Interviewer: How does a small helical binder grip a surface that mixes aromatic and aliphatic side chains with charged ones? That is the problem posed by this site on the transglycosylase SLT domain-containing protein from Spartinivicinus marinus.

The target sequence is MATPCHAEDIPGAYLQVAKKVGVPASVLYAIANQESRWKVPVKHVNVSRPWPWTLNVRGESRRFHTRQAAYQNLLNELKNDPNCSCDVGIMQVNWRWHKYRFRSAWDALDPMKNLVAGATYLKEMHDTTGDWQQAVKKYHSPGKTPKQLKNAAIYLKGFKQQWKKLY

Our starting minibinder, 74 residues long, is KLNLEDYSLKDKLELYYLAQMYKYALKSGISKEEIENIKKEAKGILSNKVSKKNKKEADFLTKKELEEIKKYFS

A model of the two together, with the target as the first chain:
């Protein structure tokens, strides 16, 4: 009856950060997949991974194979708007609201520093809600307008699809 | 032989991207020039070993993914 489950191994960085910050590793890794999963150009193999050099600028997803390329693109956006509502890095941490968590835009693109920042924010959302699914919703859309609540529900659905691949 | 512990997290992620591009290029029959460009870029990254003084960090890639880098660039 049951199909063999080939749960994807969670890379060690996610395990280390999850333990350090106090969040479930499976939740952290599922958010990373929801936020920055990129099919590194092997379309017919469908291999994908959370990818640190990922930006979302005004709804436009941008992927770079190097940190330097992502950094230059982000700097150009920040030159035009220092408080850009740009999602940055492996955890898609919003620059306008969370730039204080980083020393610089360069640091926001460091995979480990970005992961720690995102995990810390997730932990803060759990501290206020007491529930990991509610924390995941607030991670993406913390507001209470009807549109914000709809966005949070859509995000939770996508998160659950990533999470069930892990158990 | 190629020892991935000699390279930063950034470099391993960039090498993984290039390994996937090389894998795709081999399957698709893409031009010899594109394959050589991928190899050239990977060789450039591989020339930049880090000091052993740097603290070893946990990887963002699985063991399987790290082995794919070795498969194509060792």
């Amino acid at each position: 009856m049951a199909t063999p489950c080939h749960a994807e191994d969670i890379p060690g960085a996610y395990l280390q950060v999850a333990k350090k910050v106090g969040v479930p590793a499976s939740v952290l890794y599922a958010i990373a997949n929801q936020e920055s999963r990129w099919k590194v150009p092997v379309k017919h193999v469908n291999v994908s991974r959370p990818w640190p050099w990922t930006l979302n600028v005004r709804g436009e997803s941008r992927r770079f194979h190097t940190r330097q390329a992502a950094y230059q693109n982000l700097l150009n956006e920040l030159k035009n708007d220092p408080n850009c509502s740009c999602d940055v890095g492996i955890m898609q941490v919003n620059w306008r609201w969370h730039k204080y968590r980083f020393r610089s835009a360069w640091d926001a693109l460091d995979p480990m520093k970005n992961l720690v920042a995102g995990a810390t924010y997730l932990k803060e959302m759990h501290d206020t809600t007491g529930d990991w699914q509610q924390a995941v919703k607030k991670y993406h859309s913390p507001g209470k307008t009807p549109k914000q609540l709809k966005n949070a529900a859509i995000y939770l659905k996508g998160f659950k699809q990533q999470w069930k691949k892990l158990y | 032989k190629l020892n991935l512990e000699d390279y930063s997290l950034k470099d391993k992620l960039e090498l993984y991207y290039l390994a996937q591009m090389y894998k795709y290029a081999l399957k698709s029959g893409i031009s010899k020039e594109e394959i050589e460009n991928i190899k050239k870029e990977a060789k450039g990254i591989l020339s930049n070993k880090v000091s052993k003084k740097n603290k070893k960090e946990a990887d963002f890639l699985t063991k399987k993914e790290l082995e794919e880098i070795k498969k194509y660039f060792s």

Designer: Every structure and outcome we discuss is a computed prediction, with nothing measured. Initially, the binder's first helix lies across the target's Trp38, Trp51 and Trp53. A binder loop sets Phe60 against a largely hydrophobic patch, and the third helix pairs Glu65 with the target's Arg49.

Interviewer: What does A58L do in that loop?

Designer: It is predicted to weaken binding. Ala58 rests against the target's Gly12, Ala13 and Gln16, whereas leucine loses Gly12. The binder's first helix gains some contacts but gives up the target's His65, Thr66 and Arg67, suggesting that the extra bulk shifts the fit. The starting design remains the incumbent, our best so far.

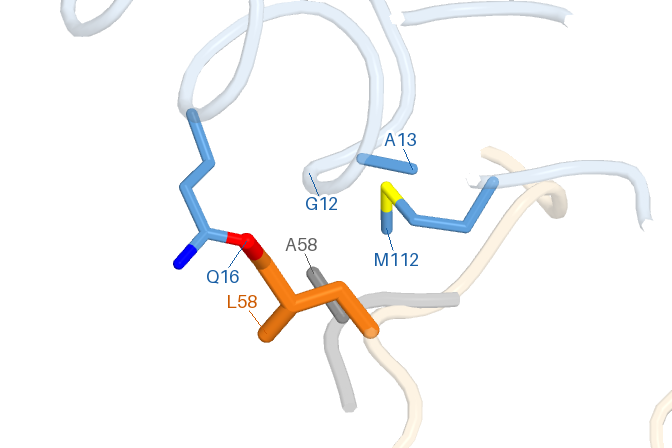
A58L beside the target's Gly12, Ala13, Gln16 and Met112, with the old side chain gray, the new one orange and target residues blue. Dashes in these pictures mark polar contacts in a single prediction; the text goes by what most predictions agree on, which may be fewer bonds.

Interviewer: How about Y16W+L61N?

Designer: That variant is far less likely to bind, by the model, and has no reliable placement. The binder's Tyr16 only grazes the target's Val47, Arg49 and Trp51, and its Leu61 brushes the target's Pro11. Such light contacts don't explain the drop, and neither replacement can be singled out.

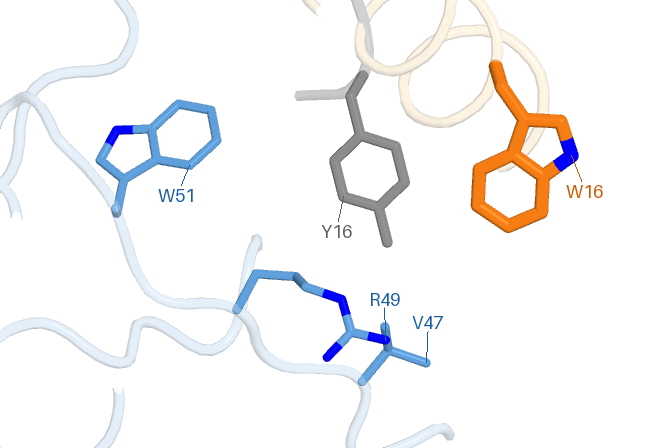
Y16W near the target's Val47, Arg49 and Trp51, with the variant laid onto the earlier pose.

Interviewer: And K10L+A58V?

Designer: Expect a much weaker binder. Leu10 keeps the lysine's contact with the target's Trp53 but loses Arg67, while Val58 lets go of the target's Gln16. The hydrogen bond from the binder's Glu41 to the target's His65 also disappears. Crowding at 58 may contribute, though the replacements aren't separated.

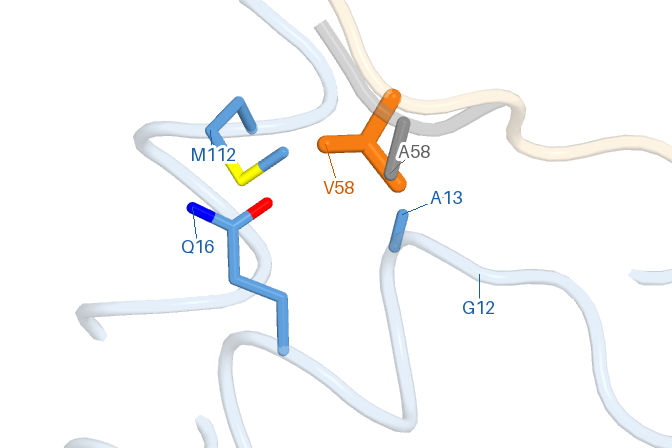
A58V with the target's Gly12, Ala13, Gln16 and Met112.

Interviewer: What happens with E65G, in the third helix?

Designer: It is predicted to be strongly deleterious, and the model cannot settle on a binding arrangement. Glycine removes the side chain that lies against the target's Arg49 and forms a salt bridge with it. It also tends to destabilize helices, so both effects could matter.

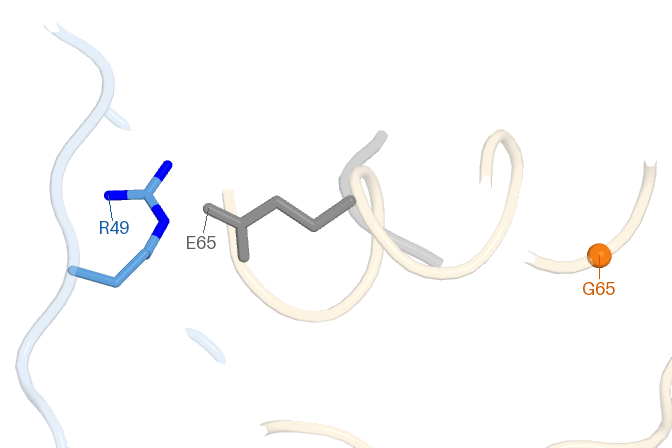
E65G and the target's Arg49, with the variant superimposed on the earlier pose.

Interviewer: What about reversing charges with K10E+K64E?

Designer: This pair is predicted to boost binding and becomes the incumbent. Lys10 puts a positive side chain beside the target's positive Arg67. Glu10 still touches that residue and Trp53, and adds a salt bridge to the arginine. The binder's position 64 has no consistent target contact either way. The bridge is a plausible explanation, but Glu64 could help through overall charge, so the credit stays with the pair.

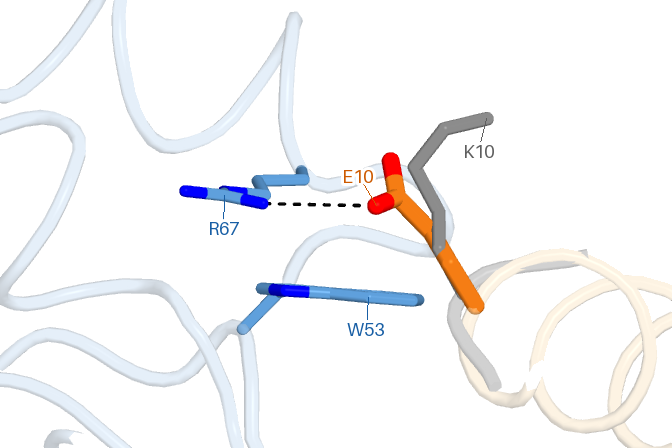
K10E next to the target's Trp53 and Arg67.

Interviewer: How does L13I+L61M compare with that?

Designer: It is expected to be a weaker binder. Like leucine, Ile13 meets the target's Trp51, Pro52 and Trp53, and Met61 only skims the target's Pro11 and Arg49. Elsewhere, the binder's Glu14 loses the target's Trp53, and the hydrogen bond to the target's His65 goes. Isoleucine branches nearer the backbone and might reseat the helix, but methionine could also be responsible.

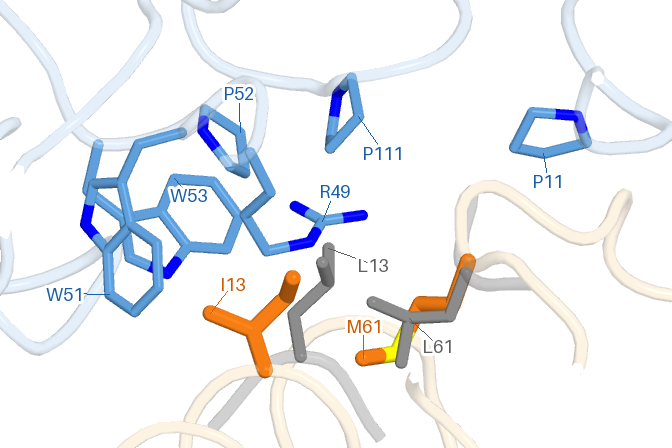
L13I+L61M among the target's Pro11, Arg49, Trp51, Pro52, Trp53 and Pro111.

Interviewer: And L9N, in the first helix?

Designer: The model makes it more likely to bind, so Asn9 joins Glu10 and Glu64 in the incumbent. Neither leucine nor asparagine touches the target consistently. The binder's Leu13 regains the target's Pro111, and its Glu57 reaches the target's Met112, though it also nears the like-charged Asp110, and other contacts are lost. Any benefit seems indirect, and the contacts don't establish its cause.

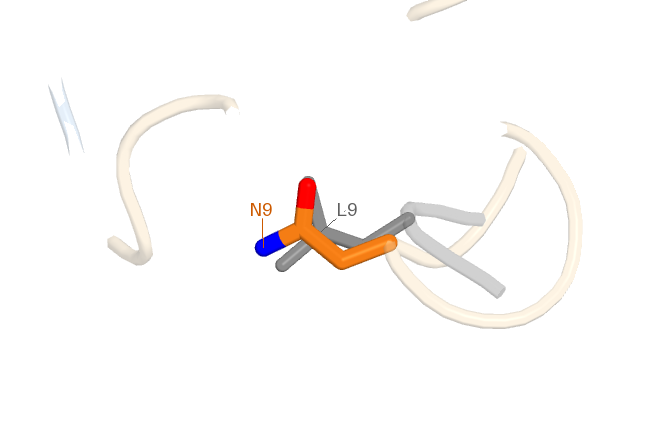
L9N, with no target residue close enough to draw.

Interviewer: What does L13K do?

Designer: It is predicted to diminish binding sharply, leaving no dependable model of the complex. Leu13 nestles among the target's Trp51, Pro52, Trp53 and Pro111. Lysine would bring a charge into these largely nonpolar surroundings, and shedding its water is probably costly.

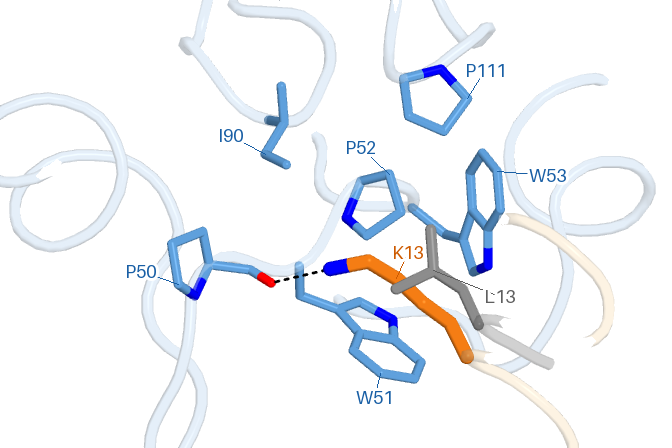
L13K amid the target's Pro50, Trp51, Pro52, Trp53, Ile90 and Pro111.

Interviewer: Suppose the loop takes larger aromatics, A58F+F60W?

Designer: Binding is predicted to weaken greatly. Trp60 retains the phenylalanine's contacts with the target's Ala13, Tyr14, Ile90, Pro111, Met112 and Leu115, even adding a backbone hydrogen bond to Arg49. Phe58 gains the target's Ala13 but loses the backbone hydrogen bond that Ala58 now makes to Gln16. The binder's first helix also loses the target's Val40, Pro41 and Pro111. The enlarged loop may pry it away, though neither replacement is isolated.

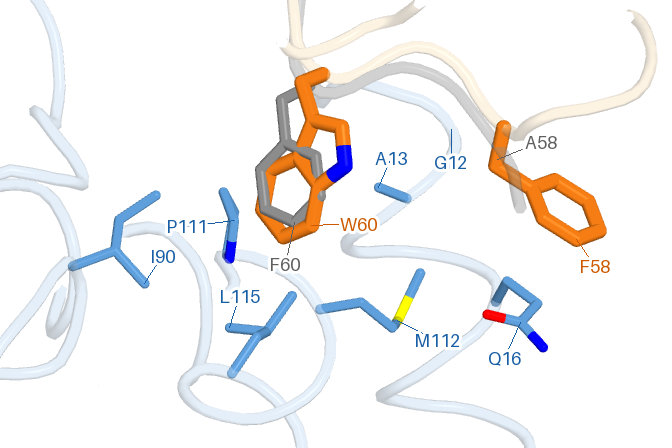
A58F+F60W with the target's Gly12, Ala13, Gln16, Ile90, Pro111, Met112 and Leu115.

Interviewer: Where does E14Q+Q20F land?

Designer: It is predicted to be neutral, so the incumbent stays. Gln14 touches the target's Trp53 and Thr66 just as glutamate does, suggesting that the charge is dispensable. Phe20 extends the glutamine's contact with the target's Val40 to Val45 and Val47, while the binder's Tyr17 loses the target's Pro41. The added hydrophobic contact brings no evident net gain.

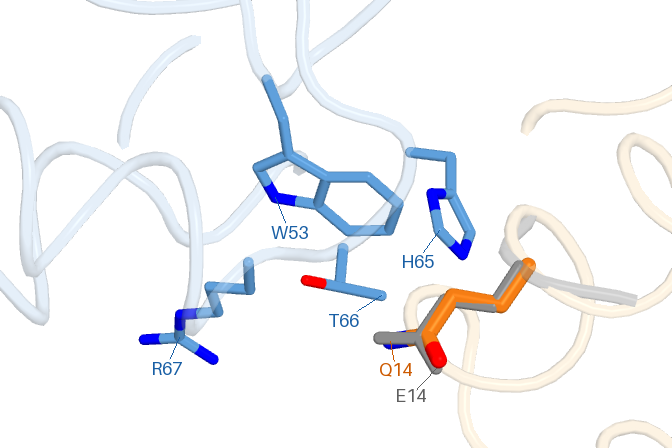
E14Q beside the target's Trp53, His65, Thr66 and Arg67.

Interviewer: And L13H+Y24F?

Designer: That variant is about as likely to bind, by the model, and isn't carried forward. His13 preserves the leucine's contacts and adds a hydrogen bond to the target's Arg49. Unlike lysine, histidine is mostly uncharged, which may explain why it is tolerated. Phe24 meets the target's Val42 and His44 without needing tyrosine's hydroxyl.

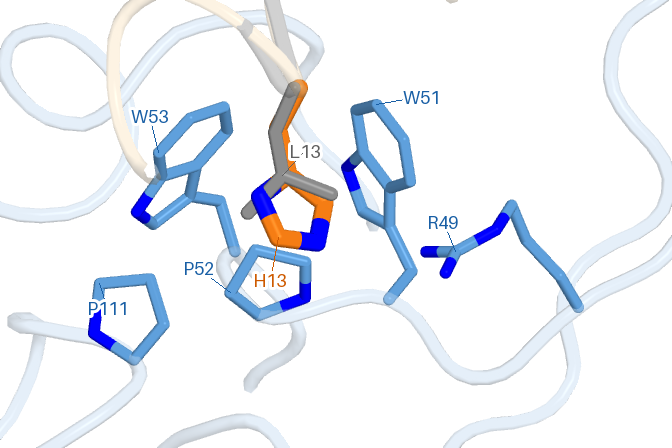
L13H with the target's Arg49, Trp51, Pro52, Trp53 and Pro111.

Interviewer: What comes of F60Q?

Designer: The prediction is deleterious, and the binder sits differently. Gln60 touches the target's Gln16 and Met112 and makes a backbone hydrogen bond with Ala13, but abandons Tyr14, Ile90, Pro111 and Leu115. A polar amide apparently cannot cover that hydrophobic patch as the ring does.

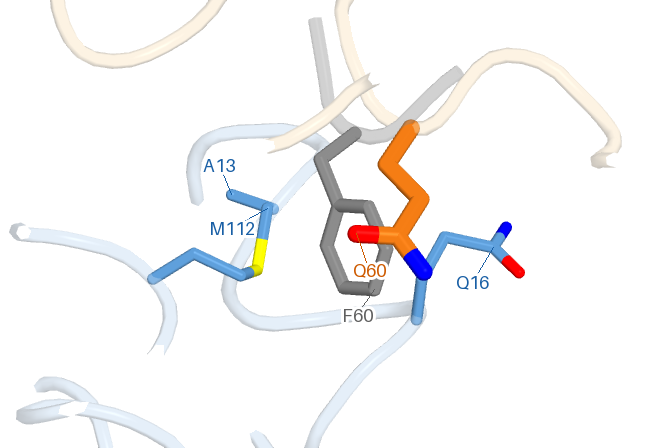
F60Q near the target's Ala13, Gln16 and Met112, with the old binder laid onto the new pose.

Interviewer: Does N37D, in the second helix, change anything?

Designer: Its predicted effect is neutral. Neither side chain engages the target steadily, so the new charge has no obvious partner there.

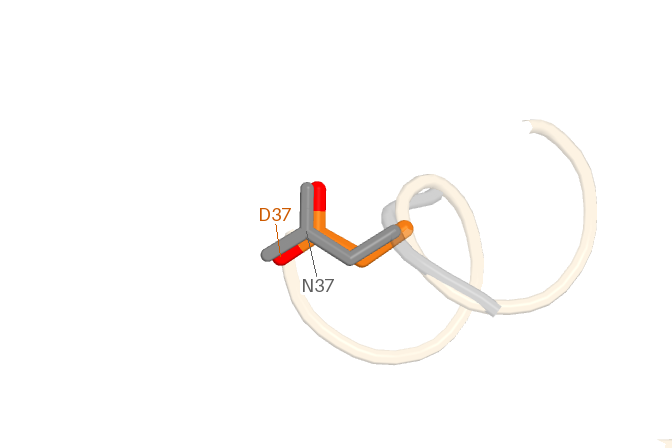
N37D, with no target residue within drawing range.

Interviewer: What about V50L?

Designer: Binding is expected to stay about the same. This binder loop position has no lasting target contact with either valine or leucine.

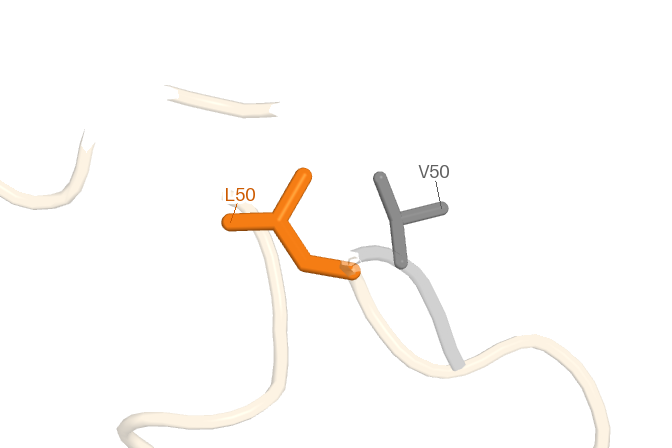
V50L, with no target residue near enough to show.

Interviewer: And K1M?

Designer: It is predicted to leave binding essentially unchanged. The binder's N-terminal residue makes no stable target contact before or after, and the incumbent stands.

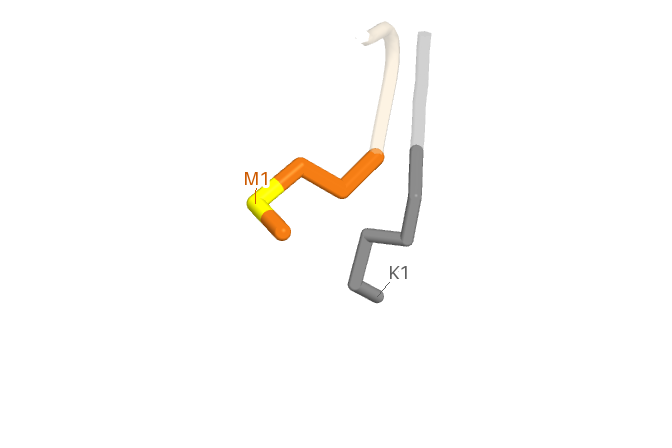
K1M, shown without target residues because none is close enough.

Interviewer: Which design comes out best overall?

Designer: L9N+K10E+K64E is expected to be a stronger binder than the starting design, and its interface is predicted with confidence.

Its sequence is KLNLEDYSNEDKLELYYLAQMYKYALKSGISKEEIENIKKEAKGILSNKVSKKNKKEADFLTKEELEEIKKYFS

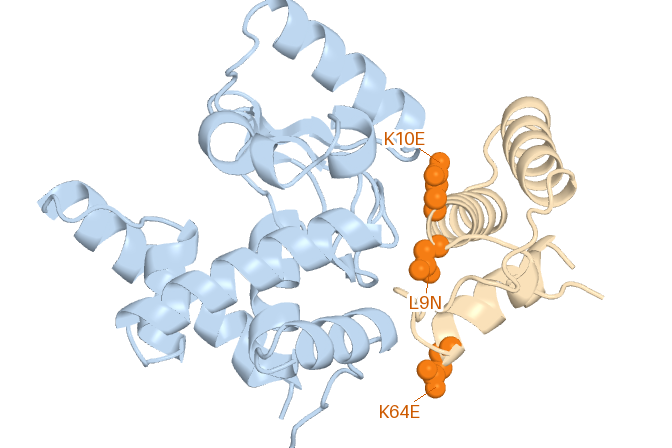
The whole final complex, with the target pale blue, the binder pale orange and side chains that differ from the start as orange spheres.

Interviewer: So what does this target want from a binder?

Designer: The predictions favor phenylalanine at binder position 60, covering the patch around the target's Ile90 and Leu115, and a small alanine at 58, close to the target's Gly12 and Gln16. Position 13 suits leucine, or apparently histidine, against the target's tryptophans and prolines. The binder's Tyr17 and Glu41 both engage the target's His65, though neither is varied here.

The predictions also favor glutamates at binder positions 65 and 10, facing the target's Arg49 and Arg67, the latter supported only together with Glu64. Asparagine is preferred over leucine at 9, for unclear reasons. They argue against extra bulk at 58, lysine at 13, glutamine at 60 and glycine at 65.